# Fitting a helical minibinder to a hydrophobic surface with charged edges

Exposed tryptophans, phenylalanines and aliphatic side chains lay close to charged residues at this site, so a binder had to cover nonpolar surface without stranding charges away from water. The target was a reverse transcriptase zinc-binding domain-containing protein from Mucor plumbeus, and the binder was a 71-residue miniprotein that met it with two helices. All structures and outcomes here were computed from predicted interfaces, and none was measured.

Target sequence: MSIYNSEFYQVNCLFCLQDSETIPHFFFFCPIKSSFWTQLIDEFLWPGTTIQDIQAALTTLNFERISVKPFCPYAPTVILIIAISELWKSHWRFVVDQIPFHPNIVVSATSAALKKRFAEDHLSDFQ

Starting binder sequence: NLFEFILDVIIDMEEDFKNMIKRYLKREKKDSEETKKFIAKAYKKQPYFLSLLSKYAIKALEEELKKKKNQ

Here is the predicted structure of the unmutated complex.
């Protein structure tokens, strides 16, 4: 038996119960995670941005193809890094603390974290 | 500074993850097979995510250093 834990690679996702919980499924393509990303795209990113675009940007560390909506004050890198961080936290809060994963709440948490960072970065503007 | 931003995210996530594991271990029987499976599963995925953020932090630092040399 491999210590690599092929059992964990083959274990069904706790949210959808149908697919193996691979790394791409865990972060992007589980239906509830896809719903989160779709809502995040609708909130911050240029229309037509796909989840595959986000996956490519995060895995290659190349954000040149990610554009934000007009007048969005946040950089694509900041948006996506905070978003995947909040997704990670919310996943484990569901598993550990039994707090439901709600895509709209995770987007709101992402938005709140972005606002907090933006305010902190611009405090010197008032001094 | 993008490097400092990514570092802050990494630190926050490490603390959050550790605190979640501690809460889990306080509520569950530490020696159970379910607990051992949970810990193994959680720590299998965390290195992947931290590795991703670390690579980006290094890239951001390198770009900052290049800007200082060109000025």
């Amino acid at each position: 038996m491999s210590i690599y834990n092929s059992e964990f690679y083959q274990v069904n996702c706790l949210f959808c119960l149908q697919d193996s919980e691979t790394i791409p499924h865990f972060f992007f393509f589980c239906p509830i995670k896809s719903s989160f990303w779709t809502q995040l795209i609708d909130e911050f990113l240029w229309p037509g941005t796909t989840i595959q675009d986000i996956q490519a940007a995060l895995t290659t560390l190349n954000f040149e193809r990610i554009s934000v909506k007009p007048f969005c004050p946040y950089a694509p890198t900041v948006i996506l890094i905070i978003a995947i961080s909040e997704l990670w936290k919310s996943h484990w809060r569901f598993v550990v603390d039994q707090i439901p994963f709600h895509p709209n709440i995770v987007v709101s948490a992402t938005s709140a974290a972005l606002k907090k960072r933006f305010a902190e970065d611009h405090l010197s503007d008032f001094q | 500074n993008l490097f400092e931003f990514i570092l802050d995210v990494i630190i926050d996530m490490e603390e959050d993850f550790k605190n979640m594991i501690k809460r889990y271990l306080k509520r569950e029987k530490k020696d159970s097979e379910e607990t051992k499976k949970f810990i193994a599963k959680a720590y299998k995925k965390q290195p992947y995510f931290l590795s991703l953020l670390s690579k980006y932090a290094i890239k951001a630092l390198e770009e900052e250093l290049k800007k200082k040399k060109n000025q």

Each round edited the best binder so far, called the parent.

## The Ile81 and Trp88 surfaces of the target

Round 1 gave the binder p.Phe5Leu, and the complex was predicted to be about as stable as before. On binder helix 1, Phe5 had rested against target Val78, Ile81, Ile82 and Arg117. Leucine kept all but Ile82, and the pose shifted, trading contacts elsewhere. A smaller hydrophobic side chain seemed adequate, but the parent stayed.

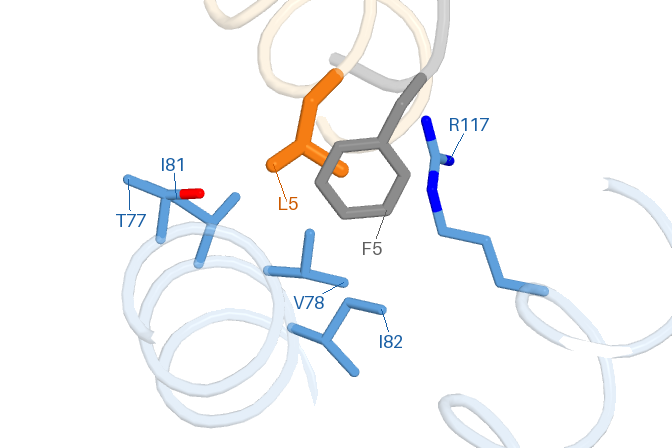
The p.Phe5Leu edit, with the old side chain in gray, the new one in orange, and target residues including Val78, Ile81, Ile82 and Arg117 in blue. Throughout, dashed lines are the polar contacts of just the one model drawn; the text follows the consensus of the predictions, so the two can differ.

What p.Asp16Tyr did to predicted binding in round 2 was leave it much as it was. Asp16, on binder helix 1, had lain against target Lys89 and formed a salt bridge with Arg93. Tyrosine gave up the bridge but kept the packing and hydrogen-bonded to the Lys89 backbone. Loss and gain may have cancelled, and the edit was not kept.

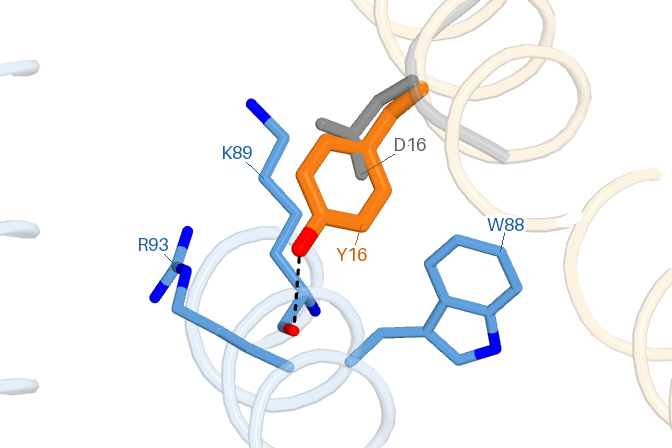
The p.Asp16Tyr edit beside target Trp88, Lys89 and Arg93.

When p.Gln46Asp was introduced in round 3, modelled binding stayed about the same. Gln46, on binder helix 2, had touched target Trp88, whereas the shorter aspartate found no lasting partner. Neighboring binder Lys45 also lost its salt bridge to target Glu21. These losses apparently cost little, and the parent was retained.

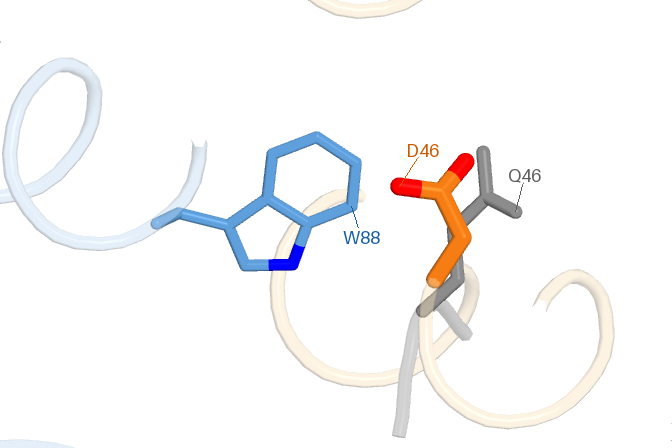
The p.Gln46Asp edit beside target Trp88.

In round 4, computed scoring placed p.Ile6Tyr level with the parent. Both side chains reached from binder helix 1 to target Ile81. The larger ring found no additional partner, which may explain why it brought no advantage, and it was left behind.

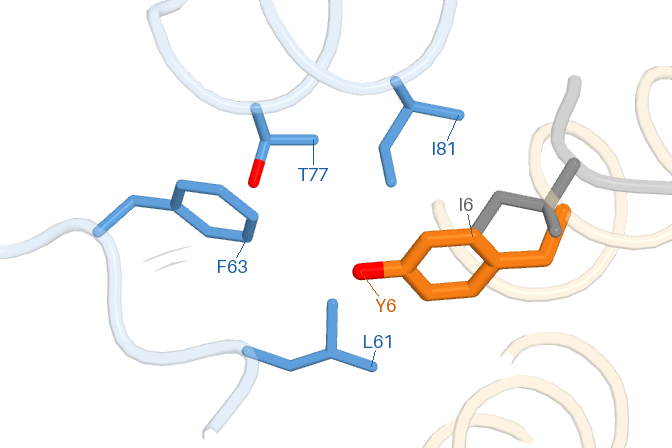
The p.Ile6Tyr edit with target Leu61, Phe63, Thr77 and Ile81.

Given p.Tyr56Phe in round 5, the model expected essentially unaltered binding. Tyr56, on binder helix 2, had lain among target Leu61, Phe63, Thr77 and Ile81. Phenylalanine kept Leu61 and Ile81 and exchanged the others for Leu58. The hydroxyl therefore looked dispensable, although the parent did not change.

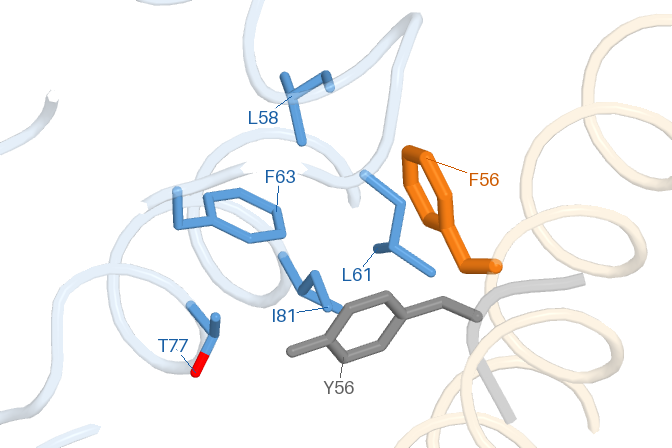
The p.Tyr56Phe edit among target Leu58, Leu61, Phe63, Thr77 and Ile81.

## Target Val96 and the Ile81 patch

With p.Arg27Ile in round 6, the complex was predicted to be less stable. Arg27, late in binder helix 1, had hydrogen-bonded to the backbone of target Val96, which an isoleucine side chain cannot do. That loss was a plausible cause, but the variant could not be placed reliably on the target, leaving its contacts uncertain. Arginine stayed.

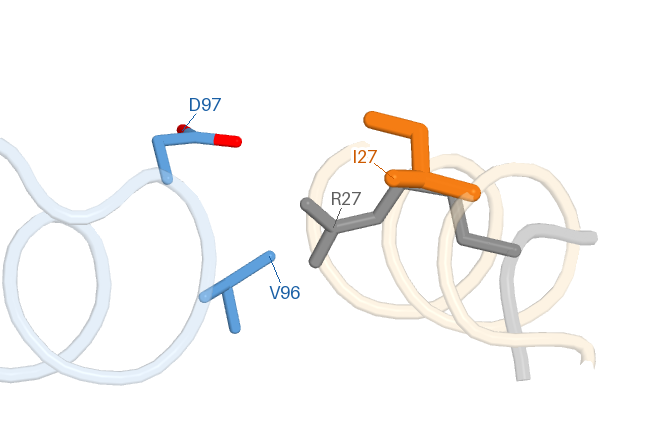
The p.Arg27Ile edit near target Val96 and Asp97.

The effect of p.Phe5Ile in round 7 was to leave predicted binding about where it stood. Isoleucine held target Val78 and Arg117 but let go of Ile81 and Ile82, while binder Tyr56 gained packing and a backbone hydrogen bond with target Leu58. As with leucine, the result suggested that binder position 5 did not require a ring. The edit was not adopted.

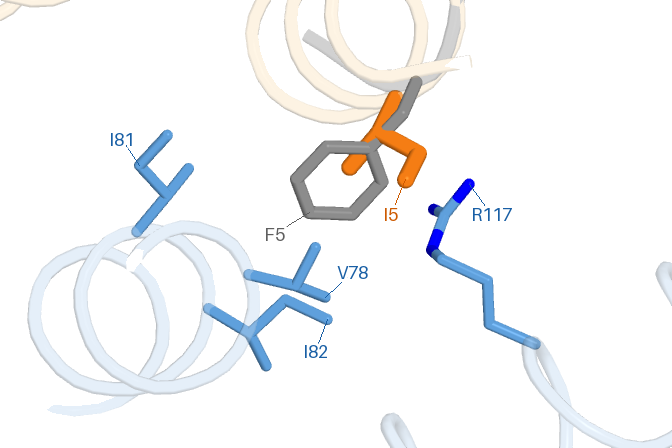
The p.Phe5Ile edit with target Val78, Ile81, Ile82 and Arg117.

When round 8 introduced p.Leu53Glu, modelled binding weakened. Leu53, on binder helix 2, had only grazed target Ile81, and the variant had no trustworthy docked arrangement, so contacts could not explain the result. A carboxylate may have been costly beside nonpolar surface, or may have disturbed the binder's own packing. Leucine was retained.

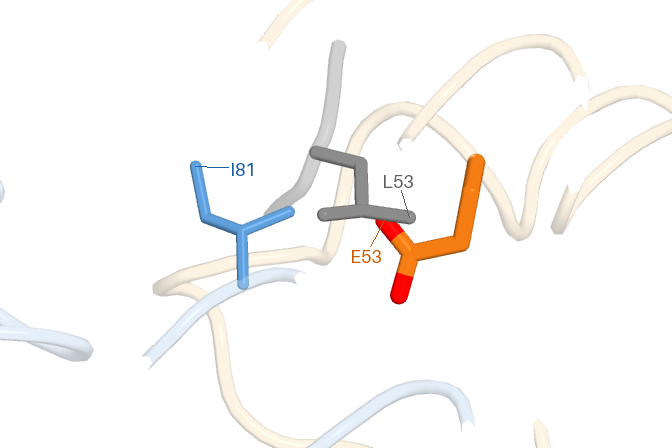
The p.Leu53Glu variant laid onto the parent's pose, near target Ile81.

## The target's Glu21 loop and Trp92 helix

In round 9, computed scoring put p.Lys41Arg above the parent. Lys41, on binder helix 2, had formed a salt bridge with target Glu21. Arginine instead lay against the target loop residues Val11 and Leu14 and hydrogen-bonded to the backbone of Asn12. Binder Lys45 also gained a hydrogen bond to the target Glu21 backbone. Arginine's longer reach and flat guanidinium group probably suited a loop offering both nonpolar side chains and exposed backbone. This variant became the parent.

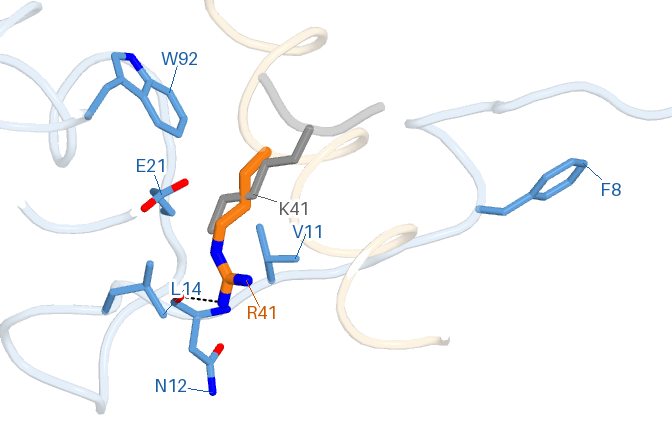
The p.Lys41Arg edit with target Val11, Asn12, Leu14 and Glu21.

Given p.Tyr24Val in round 10, the model expected diminished binding. Valine, like tyrosine, reached from binder helix 1 to target Val96, but the surroundings changed. Binder Phe38 lost target Trp92, and binder Arg41 lost target Val11 and Asn12, although binder Lys45 picked up Trp92. The tyrosine ring may have helped position helix 2, and it was kept.

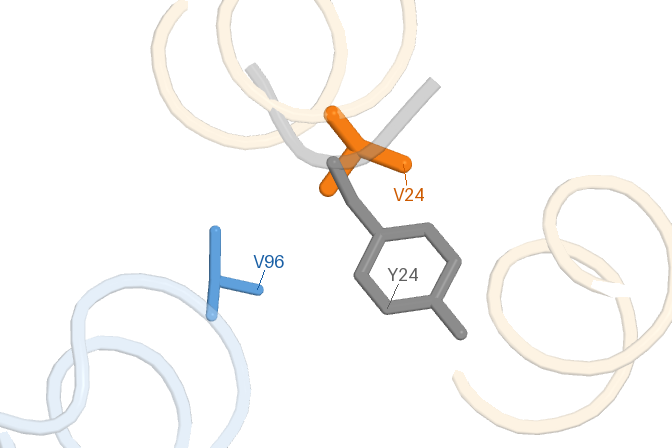
The p.Tyr24Val edit beside target Val96.

Once the binder acquired p.Lys45Leu in round 11, the complex was predicted to be more stable. Lys45, on binder helix 2, had engaged target Glu21 through a salt bridge and a backbone hydrogen bond while lying along Ile23, Phe26 and Trp88. Leucine gave up Glu21 and Ile23 and settled among target Phe26, Trp88 and Trp92. This aromatic cluster probably favored a nonpolar occupant, since partly burying a charge can cost more than a salt bridge returns. The edit was carried forward.

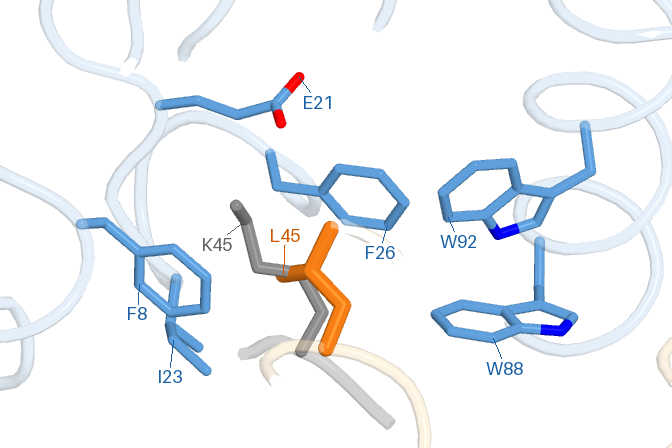
The p.Lys45Leu edit among target Glu21, Ile23, Phe26, Trp88 and Trp92.

## Along the target from Thr77 to Val96

Round 12 combined p.Phe5Leu, p.Met20Ala and p.Glu34Asp, and together they left predicted binding about as it was. Binder Leu5 kept target Val78 and Arg117 but lost Ile81 and Ile82. Further along helix 1, Met20 had spanned target Trp92, Arg93 and Val96, whereas alanine reached only Val96. Binder position 34, on helix 2, had no persistent target contact with either side chain. New packing between binder Arg41 and target Trp92 may have offset the losses, but the individual effects could not be separated. The parent stayed.

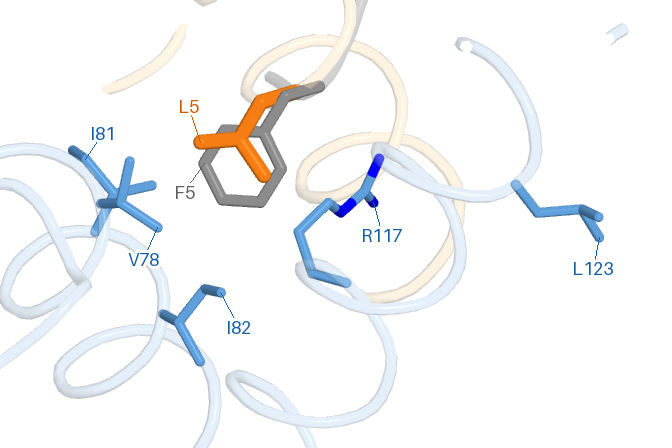
The p.Phe5Leu edit with target Val78, Ile81, Ile82, Arg117 and Leu123.

When p.Tyr56Ser was introduced in round 13, modelled binding improved. Binder Tyr56 had covered target Leu61, Phe63, Thr77 and Ile81, whereas serine merely brushed Leu61 and Ile81. Elsewhere, binder Leu2, Met13 and Leu52 gained packing against target Thr77, Lys89 and Leu58, respectively, and binder Asp12 lost its salt bridge to Lys89. Since removing only the hydroxyl had been neutral in round 5, shedding the ring's bulk may have let the helices settle more favorably. The serine variant became the parent.

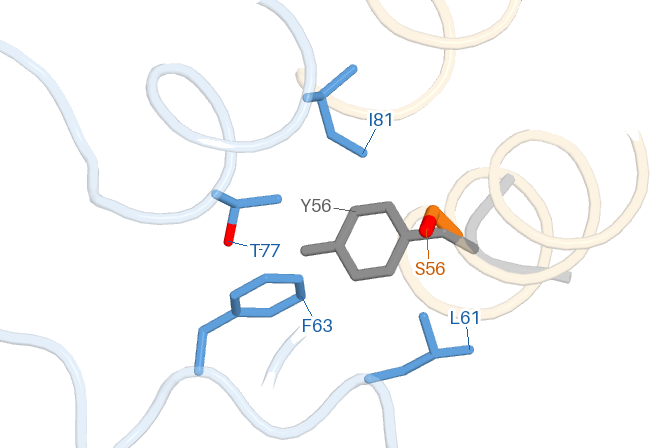
The p.Tyr56Ser edit among target Leu61, Phe63, Thr77 and Ile81.

In round 14, computed scoring placed p.Tyr24Ile far below the parent. Isoleucine still touched target Val96, but binder Phe17 lost target Trp88, and binder Phe38 lost target Trp92 and Val96. Valine and isoleucine had thus both preserved the local contact while aromatic packing elsewhere suffered. Both are beta-branched and less suited to helices, and neither can fill the space of a ring, so Tyr24 probably had a supporting structural role. It remained in place.

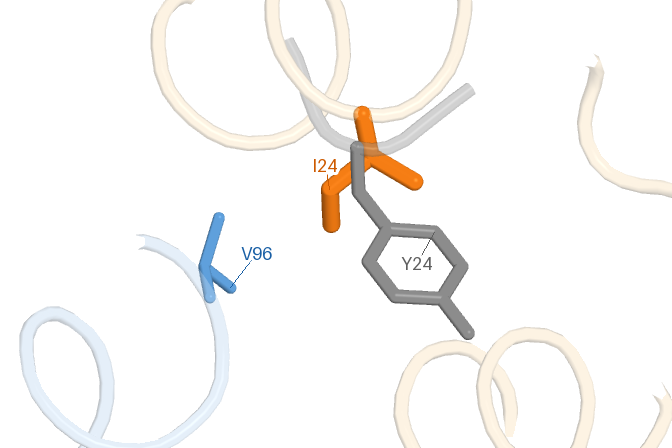
The p.Tyr24Ile edit beside target Val96.

Given p.Phe5Leu, p.Met13Ser and p.Glu34Asp together in round 15, the model expected improved binding. Binder Leu5 again held only target Val78 and Arg117. Met13, on binder helix 1, had lain against target Ser85, Trp88 and Lys89, but serine made no stable contact, and neither did binder Asp34. The gains came on helix 2, where binder Glu33 hydrogen-bonded to target Tyr9, and binder Lys37 and Leu45 met target Val11 and Ile23, respectively. Binder Val9 and Asp16 lost packing, and binder Arg41 lost a salt bridge that it had made with target Glu21 in this parent.

Trimming helix 1 may have let helix 2 lean toward the target's N-terminal region. Comparison with round 12 pointed to p.Met13Ser, but that round had a different parent and included p.Met20Ala, so no single edit could take the credit. All three were carried forward.

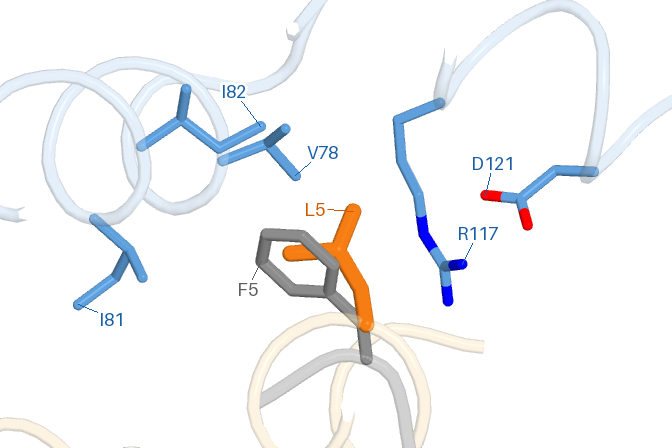
The p.Phe5Leu edit with target Val78, Ile81, Ile82, Arg117 and Asp121.

With p.Leu2Glu, p.Leu5Tyr and p.Phe17Tyr in round 16, the complex was predicted to be less stable. All three lay on binder helix 1. Leu2 had rested on target Thr77, whereas glutamate only skimmed Thr77 and Val78. Binder Tyr5 added target Ile82 to the partners leucine had held, and binder Tyr17 stayed against target Trp88 and Trp92. Placing polar groups beside largely nonpolar surface may have carried a desolvation cost, but the responsible edit was not isolated. None was kept.

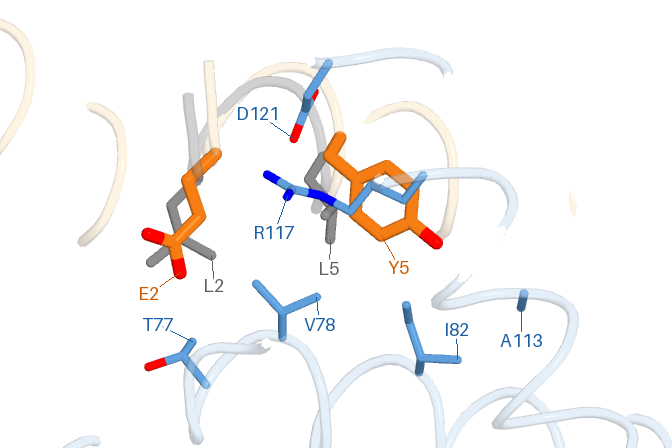
The p.Leu5Tyr and p.Leu2Glu edits with target Thr77, Val78, Ile82 and Arg117.

## The interface as a whole

The best design was the one from round 15, which was predicted to bind far better than the start. It carried p.Phe5Leu, p.Met13Ser, p.Glu34Asp, p.Lys41Arg, p.Lys45Leu and p.Tyr56Ser, and its interface was modelled with confidence.

Final binder sequence: NLFELILDVIIDSEEDFKNMIKRYLKREKKDSEDTKKFIARAYKLQPYFLSLLSKSAIKALEEELKKKKNQ

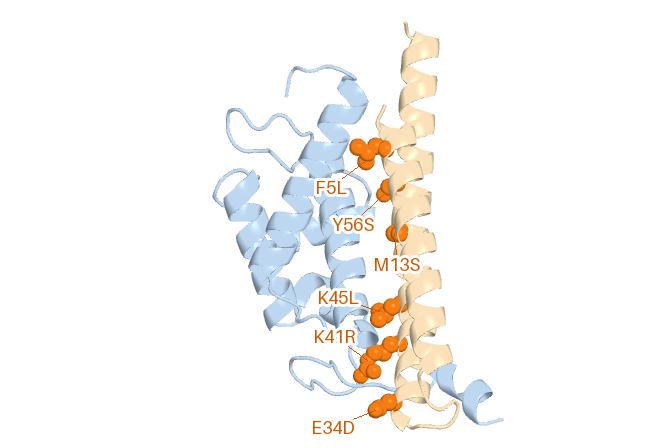
The whole final complex, with the target in pale blue, the binder in pale orange and the side chains that differ from the start as orange spheres.

The predictions favored a nonpolar center. Binder Phe17, Met20, Phe38, Leu45, Tyr48 and Phe49 covered the target surface around Ile23, Phe26, Phe27, Trp88, Trp92 and Val96, and leucine was preferred to lysine at position 45. At the edge, they favored arginine at binder position 41, reaching the target loop from Val11 to Leu14, and at position 27, reaching the Val96 backbone. Binder Asp8, Asp16 and Arg23 paired with target Arg117, Arg93 and Asp97, although the Asp16 bridge was replaceable.

Size mattered differently from place to place. The predictions favored tyrosine at binder position 24 and a small serine at 56, accepted phenylalanine, leucine or isoleucine at 5, and supported serine at 13 only as part of a combination. They argued against beta-branched replacements at 24, isoleucine at 27, glutamate in place of Leu53, and the joint introduction of more polar side chains at 2, 5 and 17.